# Mutating a nanobody against a bacterial Tudor-domain protein

The starting design is a 124-residue nanobody that sits with all three of its CDR loops against the target, a bacterial hypervirulence-associated Tudor domain-containing protein.

Target sequence: MSDNYNIGAKVKWKWGNGWGRGKVDDRFTEKVTRKIEGNEVTRNADNDNPAYLIKQEDGDRVLKSHSEIEKDS

Starting binder: QVKLEESGGGSVQTGGSLRLTCAASGRTFRLKVIGWFRQAPGKEREFVSGILLKGGLTGYADSVKGRFTISRDNAKNTVDLQMNSLKPEDTAIYYCAAAPYPDFYLDERYYKYWGQGTQVTVSS

Here is the predicted structure of the unmutated complex.
């Protein structure tokens, strides 16, 4: 089983030929929808594939499933 | 409240180059991503290239990697698409699009603002 990320964990995700990066602000194990910059973003979270609200260094936020991110060490 | 205007389209022969420009005006401070999409006759619109305005990450469809380069000029509020080594299959209407969300750059549903399109025609 993959380990869930804790609040404050550094994570990254593929963005083009590089990586988006940020820190976990929140974790959800149920379907979650957030309105971010005027867009409703939904993830179908569960215990096996949680969703995370992630804050980037510039203050922007993204909502990503566990399966869409990896540890940024 | 955001207007996008494409320019630089036209006709070239196979192997030629064109440079497209997307000019953004209006309330642009909330934009996070500028993308280029294209639609060939009889086909669905497809992602071509995108740029994350803060930090400058770029992405490209596999079909254009190594031939197209996306870049931006924040002072002019423009994003350019340099298209080199053009092929007949690049013939399409090219659209500039903008999104206020800094992810899902491949998904046209997240792009809130769209230009009118500019025609690119590549002949044999």
């Amino acid at each position: 089983m993959s380990d869930n990320y804790n609040i404050g964990a550094k994570v990254k995700w593929k963005w083009g030929n590089g990586w988006g990066r940020g820190k976990v602000d929140d974790r959800f194990t149920e379907k979650v929808t957030r309105k971010i910059e005027g867009n409703e973003v939904t993830r179908n979270a569960d215990n096996d594939n949680p969703a995370y609200l992630i804050k980037q260094e510039d203050g922007d936020r993204v909502l990503k499933s566990h399966s869409e991110i990896e540890k940024d060490s | 409240q955001v207007k996008l205007e494409e320019s630089g389209g036209g006709s070239v022969q196979t192997g030629g180059s064109l440079r497209l420009t997307c000019a953004a005006s209006g309330r642009t401070f909330r934009l996070k991503v500028i993308g280029w999409f294209r639609q060939a006759p009889g086909k669905e619109r497809e992602f071509v290239s995108g740029i994350l305005l803060k930090g400058g990450l770029t992405g490209y469809a596999d079909s254009v990697k190594g031939r197209f380069t996306i870049s931006r000029d924040n002072a002019k509020n423009t994003v350019d698409l340099q298209m080199n080594s053009l092929k007949p299959e690049d013939t399409a209407i090219y659209y500039c699009a903008a999104a206020p969300y800094p992810d899902f750059y491949l998904d046209e549903r997240y792009y809130k603002y769209w230009g009118q399109g500019t025609q690119v025609t590549v002949s044999s």

Every structure and outcome here reflects how a computer model sees the interface, and none is a laboratory measurement. Residues are numbered sequentially along each chain, with no antibody numbering scheme.

The binder's Val33, Leu52, Leu57 and Tyr105 gather around target Trp15. In CDR1, Lys32 forms a salt bridge with target Asp60. In CDR2, Lys54 rests on target Asp58, and Thr58 pairs backbones with target Asn17. In CDR3, Tyr101 lies on target Ile36, Val41 and Val62, Phe104 covers target Val41 and Arg43, and Asp103 pairs with target Lys64.

Each mutant is compared with the parent, the best design up to that point. All mutations are in the binder.

## 1. L57N and P100L

What do L57N and P100L do to the binder's affinity for the target?

Result: They raise the predicted affinity, and this mutant becomes the parent. Leu57 in CDR2 packs against target Trp15 and Gly18. Asn57 stays on Trp15 and hydrogen-bonds to the backbones of target Trp15 and Trp19, which a leucine side chain cannot do. In CDR3, Leu100 rests on target Glu37, which proline only grazes. Binder Lys54 also gains a salt bridge with target Asp58, and binder Pro102 settles on target Val62. Either mutation could be responsible for the gain.

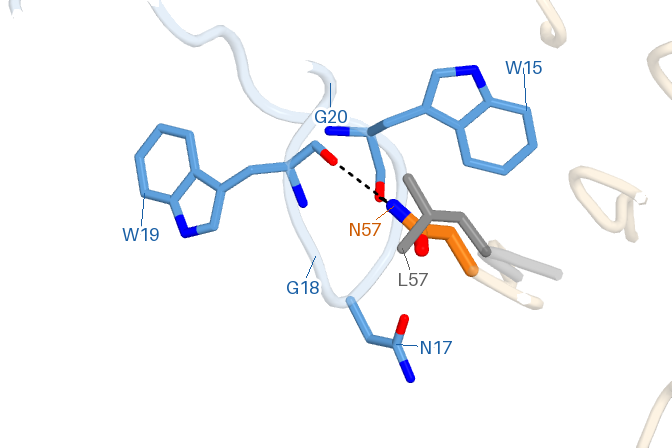
L57N beside target Trp15, Gly18 and Trp19, with the old side chain gray, the new one orange and the target's residues blue. The close-ups each come from a single predicted structure, whose polar contacts are dashed; the text follows the consensus of the predictions, so the two can differ.

## 2. L100S and P102F

With L100S and P102F, is binding to the target tightened or loosened?

Result: Greatly loosened, by the look of the prediction, so the parent stays. Ser100 trades packing on target Glu37 for a hydrogen bond to its backbone. Phe102 reaches target Trp13, Trp15 and Gly20 but leaves Asp60, and binder Lys54 stops packing on target Asp58. The large ring may distort CDR3, though the two effects cannot be separated.

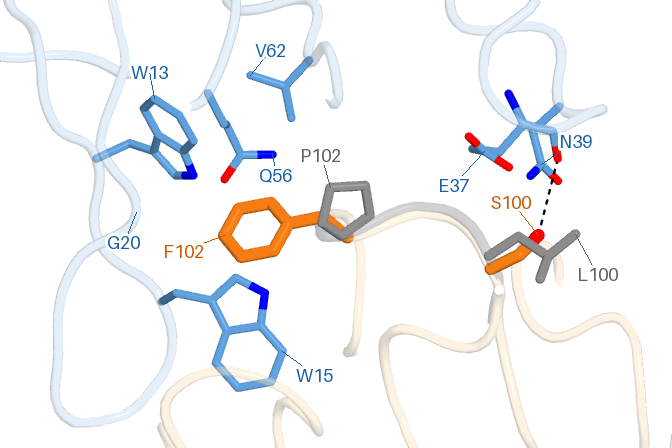
P102F and L100S near target Trp13, Trp15, Glu37 and Val62.

## 3. A99T

Does A99T undermine what the parent already does well against the target?

Result: Yes, it is predicted to undermine binding, and it is dropped. Neither side chain at this CDR3 position makes steady target contact. Yet binder Pro102 leaves target Asp60 and Val62, and binder Asn57 loses its bond to the target Trp15 backbone. The branched threonine may shift the loop from its base.

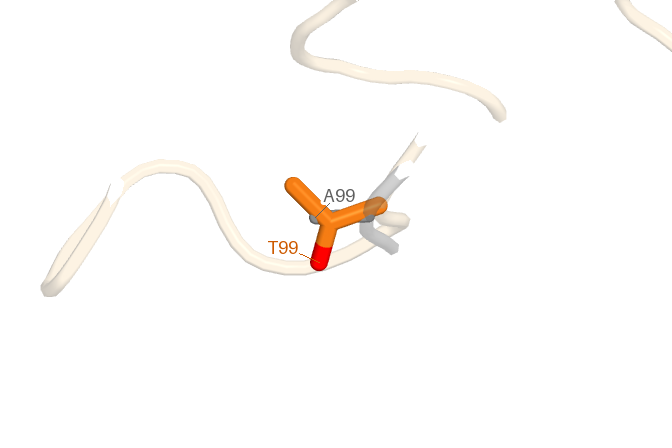
A99T, with no target residue close enough to be drawn.

## 4. D107E

What does D107E do to affinity for the target?

Result: Nothing meaningful; predicted affinity holds steady, and Asp107 is retained. The mutation lengthens a CDR3 side chain while preserving its charge, and neither version engages the target consistently.

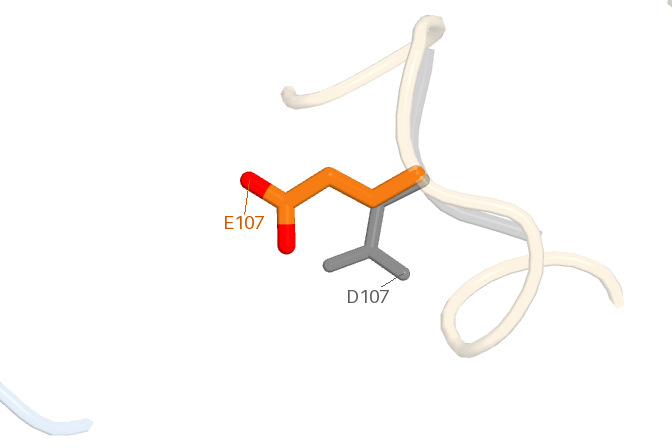
D107E, with no target residue near enough to show.

## 5. Y101K

With Y101K, is binding tightened or loosened?

Result: Sharply loosened, according to the model, and the parent stands. Tyr101 covers target Ile36, Val41 and Val62 and hydrogen-bonds to the backbone of target Leu63. The lysine mutant cannot be placed with confidence. A flexible, charged chain is probably a poor substitute for a ring on this hydrophobic patch.

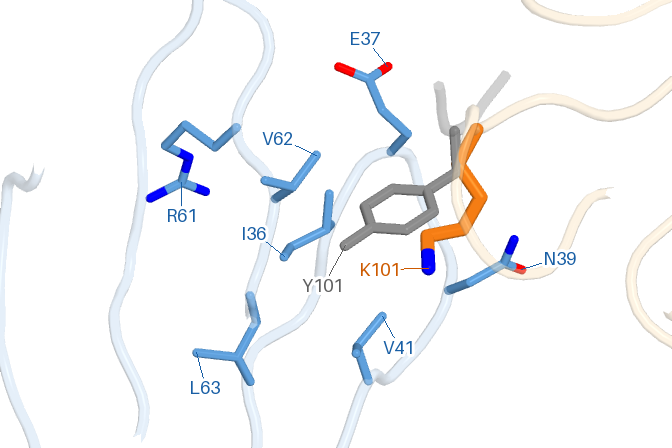
Y101K beside target Ile36, Val41, Val62 and Leu63.

## 6. L106E

Does L106E undermine the parent's hold on the target?

Result: No, it builds on it in the prediction, and Glu106 is carried forward. Neither residue at this CDR3 position has a lasting target contact, so the contacts do not explain the gain. Glutamate may simply suit the surrounding water better than leucine.

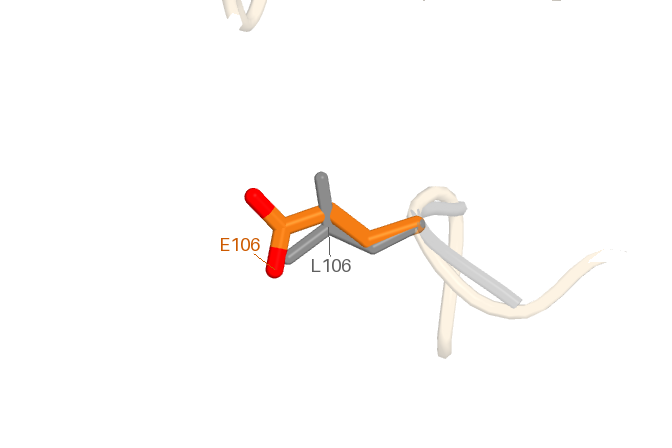
L106E, with no target residue within drawing distance.

## 7. N57G

What does N57G do to affinity?

Result: It lowers predicted affinity a great deal, so Asn57 stays. Glycine only brushes target Trp15 and Asn17, giving up asparagine's packing on Trp15 and its hydrogen bonds to the target backbone. This suggests that the side chain helps fasten CDR2, although glycine's flexibility could also contribute.

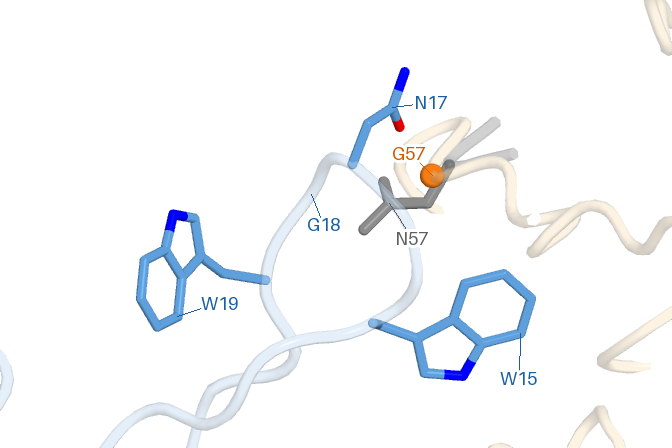
N57G near target Trp15, Asn17, Gly18 and Trp19.

## 8. R30I and K32R

With R30I and K32R, is binding tightened or loosened?

Result: Loosened, as modelled, and neither CDR1 mutation is kept. Arg30 forms a salt bridge with target Glu37, whereas Ile30 makes no stable contact, and binder Leu100 comes off Glu37 too. Arg32 preserves lysine's packing and salt bridge with target Asp60. The lost charge at position 30 is the likelier cause, but it is not tested alone.

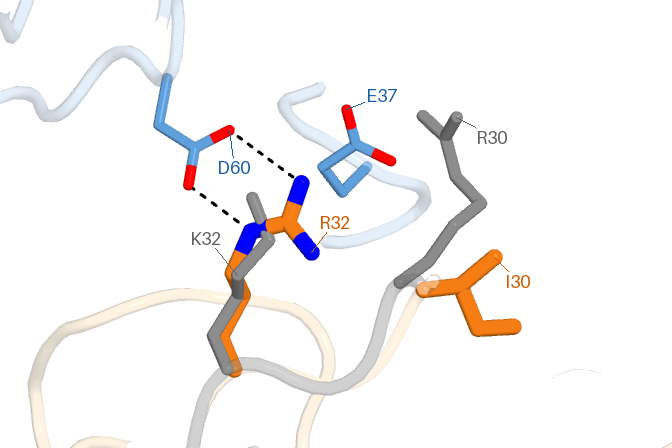
K32R and R30I with target Asp60 and Glu37.

## 9. K54L and Y101R

Do K54L and Y101R undermine what the parent does well?

Result: Yes, they severely undermine predicted binding, and the parent is unchanged. The model finds no reliable pose. Leucine cannot reproduce Lys54's salt bridge with target Asp58, and arginine brings charge to the hydrophobic patch under Tyr101. Either could be damaging.

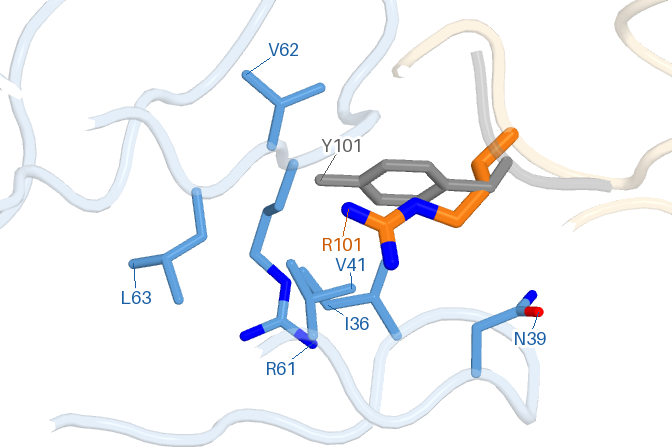
Y101R, laid onto the earlier design's pose, beside target Ile36, Val41, Val62 and Leu63.

## 10. G55N

What does G55N do to the binder's affinity?

Result: It raises the computed affinity, and the mutant becomes the parent. Gly55 in CDR2 has no steady contact, and Asn55 merely skims target Trp19. Its neighbor Lys54, however, gains a hydrogen bond to target Gln56 and a salt bridge with target Asp60. Binder Asn57 loses its bond to the target Trp15 backbone, and binder Leu100 leaves target Glu37. Asparagine may help by holding the loop in a shape that positions Lys54 better.

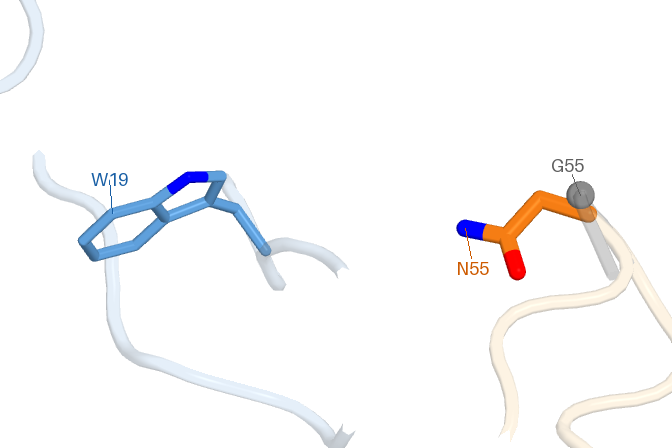
G55N next to target Trp19.

## 11. K32I and T58S

With K32I and T58S, is binding tightened or loosened?

Result: Much loosened, going by the prediction, and both are discarded. Ile32 hardly reaches target Asp60, so Lys32's salt bridge is gone. Ser58 keeps its backbone bonds to target Asn17 but lacks threonine's side-chain bond. Binder Lys54 also lets go of target Gln56. With polar contacts lost at both mutated sites, the cost cannot be assigned to one.

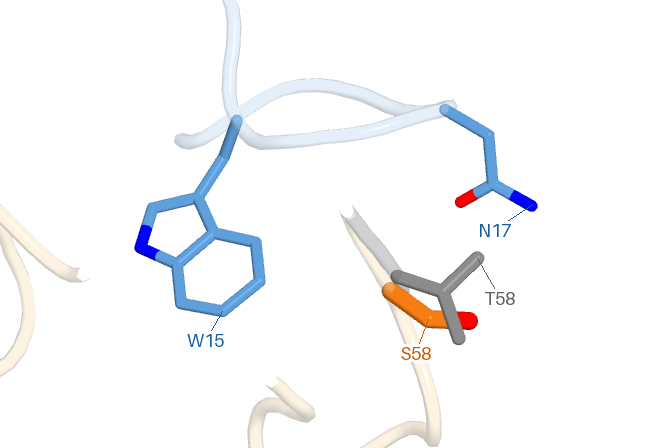
T58S beside target Trp15 and Asn17.

## 12. P102L

Does P102L undermine the parent's binding?

Result: Yes, the model expects weaker binding, so Pro102 remains. Like proline, leucine packs on target Asp60 and Val62 and hydrogen-bonds through its backbone to target Trp15. The contacts therefore offer no explanation. Proline's ring may hold CDR3 in a useful shape.

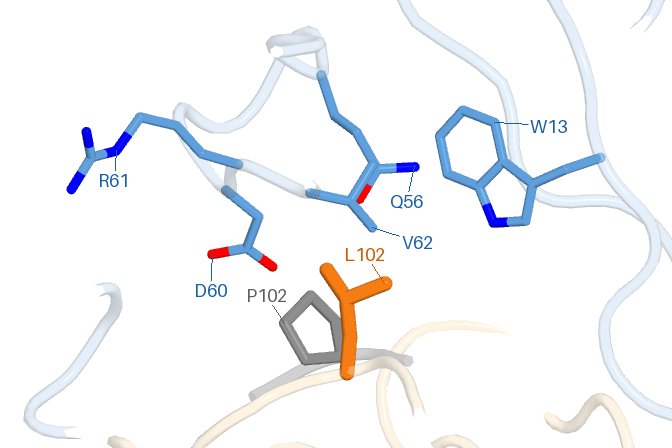
P102L near target Trp13, Asp60 and Val62.

## 13. F104P

What does F104P do to affinity for the target?

Result: It lowers predicted affinity steeply and is not kept. Phe104 lies on target Val41 and Arg43, while proline makes no steady contact. Nearby, binder Pro102 leaves target Asp60, Asp103 gains a bond to target Trp13, and Tyr105 packs on target Gly16. These shifts suggest that proline's restricted backbone reshapes CDR3.

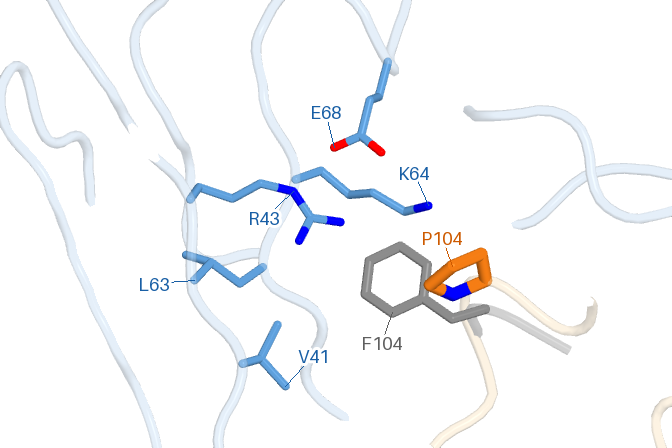
F104P near target Val41, Arg43 and Lys64.

## 14. L52V and Y105Q

With L52V and Y105Q, is binding tightened or loosened?

Result: Considerably loosened in the model, and the parent stays. Val52 in CDR2 still touches target Trp15, but Gln105 in CDR3 loses tyrosine's packing on Trp15 and its bond to the target Gly16 backbone. Binder Val33 and Pro102 also lose their Trp15 contacts. New ones, including binder Phe104 on Trp15, apparently do not compensate. The cluster around the tryptophan seems disrupted, perhaps by both mutations.

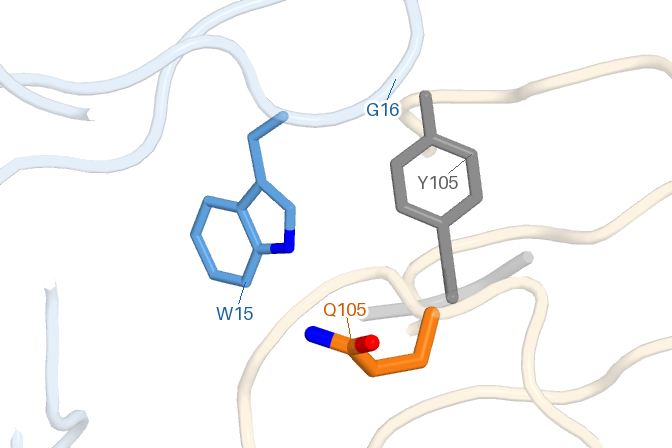
Y105Q beside target Trp15 and Gly16.

## 15. F104G

Does F104G undermine what the parent does well?

Result: No, it is predicted to build on it, and Gly104 is carried forward. Glycine gives up phenylalanine's packing on target Val41 and Arg43 and adds no contact, so the contacts do not account for the gain. Since proline loses the same packing and fares far worse, backbone freedom probably matters more here than a side chain does.

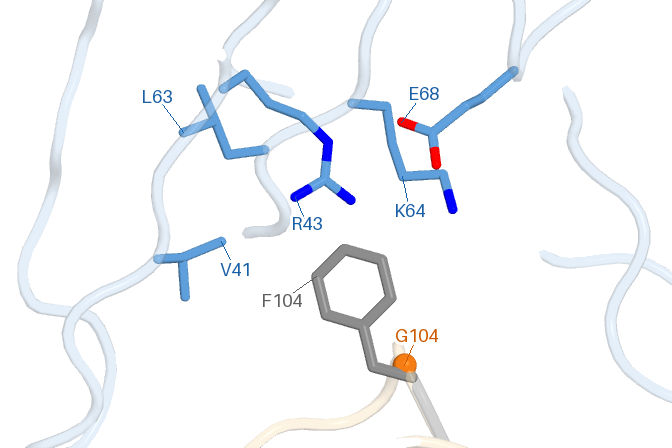
F104G near target Val41, Arg43 and Lys64.

## 16. P102L with Gly104 in place

What does P102L do to affinity in this parent?

Result: It lowers predicted affinity again, and proline stays. Leucine once more matches proline's contacts with target Trp15, Asp60 and Val62. The same outcome in two parents supports a role for proline in shaping the loop.

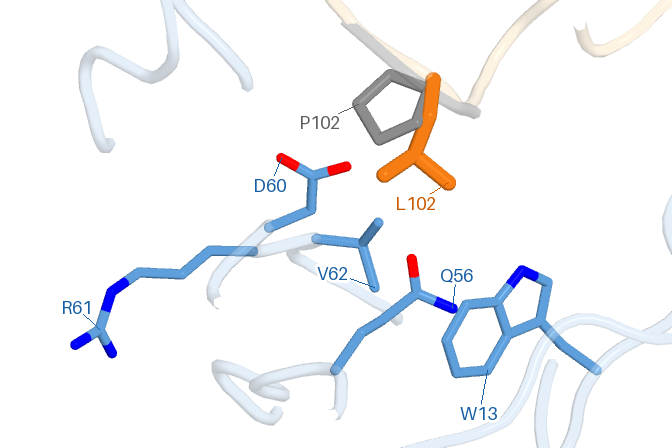
P102L with target Trp13, Asp60 and Val62.

## 17. G59R

With G59R, is binding tightened or loosened?

Result: Greatly loosened, by the look of the model, so Gly59 is retained. This CDR2 glycine lightly touches target Trp15 and Gly16, and the arginine mutant has no dependable pose. There may be no room for a long side chain so close to the target's turn.

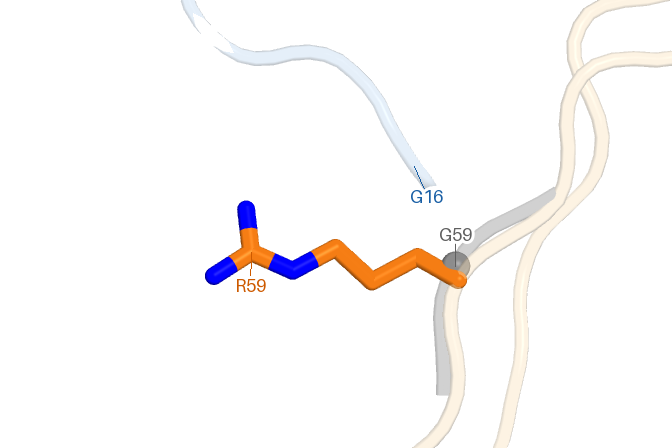
G59R next to target Gly16.

## 18. Y101R

Does Y101R alone undermine the parent's binding?

Result: Yes, predicted binding suffers severely, and Tyr101 stays. As with lysine, no trustworthy pose emerges to replace tyrosine's fit on target Ile36, Val41 and Val62. Arginine is thus damaging even without K54L, and the patch appears to disfavor long, positive side chains.

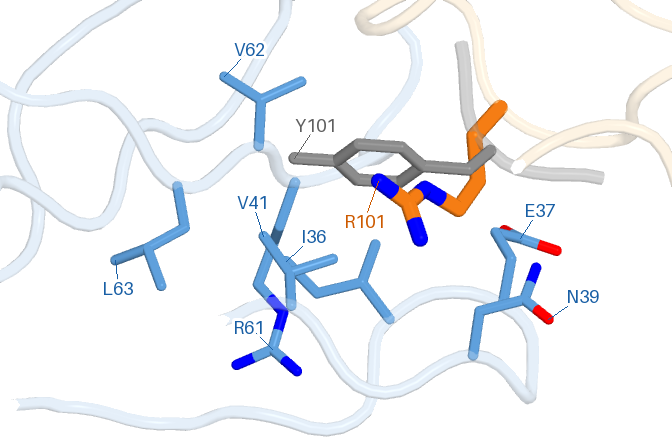
Y101R beside target Ile36, Val41, Val62 and Leu63.

## 19. V33Y

What does V33Y do to the binder's affinity?

Result: It lowers computed affinity by a wide margin and is dropped. Both side chains at this CDR1 position pack on target Trp15. Binder Tyr101 gains contact with target Asn39, but Lys54 loses its salt bridge with target Asp60, and Asn57 its bond to the target Trp19 backbone. The bulky ring probably pushes CDR2 out of place.

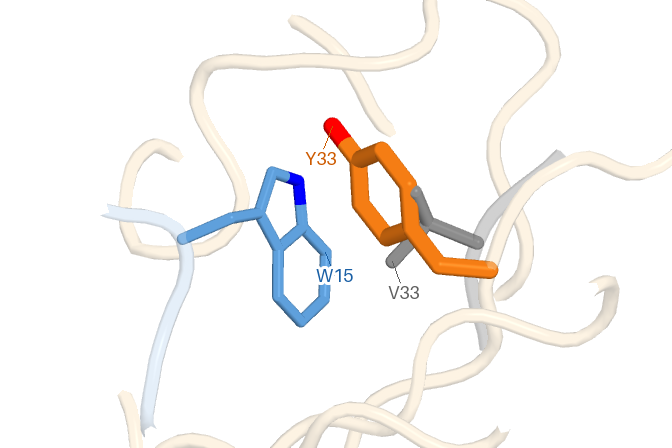
V33Y against target Trp15.

## What this target wants from a binder

The best design overall carries G55N, L57N, P100L, F104G and L106E. It is predicted to bind far better than the starting design, with a confidently modelled interface.

Final binder: QVKLEESGGGSVQTGGSLRLTCAASGRTFRLKVIGWFRQAPGKEREFVSGILLKNGNTGYADSVKGRFTISRDNAKNTVDLQMNSLKPEDTAIYYCAAALYPDGYEDERYYKYWGQGTQVTVSS

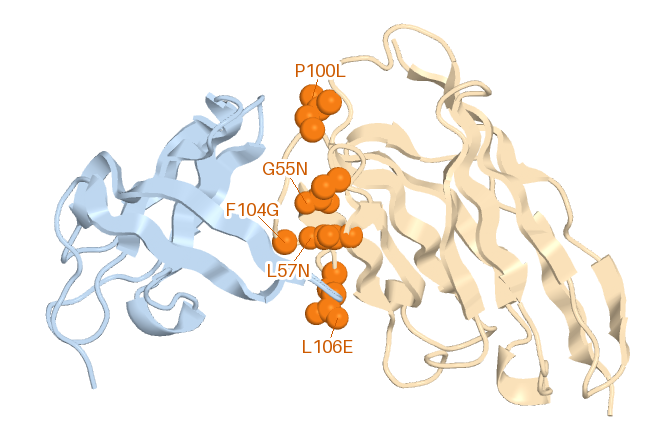
The whole final complex, with the target pale blue, the binder pale orange and the side chains that differ from the start as orange spheres.

The predictions favor a close fit around target Trp15, made by the binder's compact Val33, aliphatic Leu52 and aromatic Tyr105. Beside them, binder Asn57 and Thr58 supply hydrogen bonds to the target's Trp19 backbone and Asn17. Target Ile36, Val41 and Val62 form a second hydrophobic site, where the model prefers tyrosine at binder position 101 to either positive residue tried.

The favored design also matches the target's charges. Binder Arg30 meets target Glu37, binder Lys32 and Lys54 meet target Asp60 and Asp58, and binder Asp103 meets target Lys64. Several of these pairings, like Leu52 and Tyr105, are tested only in double mutants, and Asp103 is never varied.

Loop shape appears to matter as well. The predictions favor Asn55, Gly59, Ala99, Pro102 and Gly104 in the binder, along with Glu106, which has no steady target contact. They argue against extra bulk at binder positions 33, 59 and 99, glycine at 57, positive charge at 101, replacing the proline at 102, and introducing one at 104.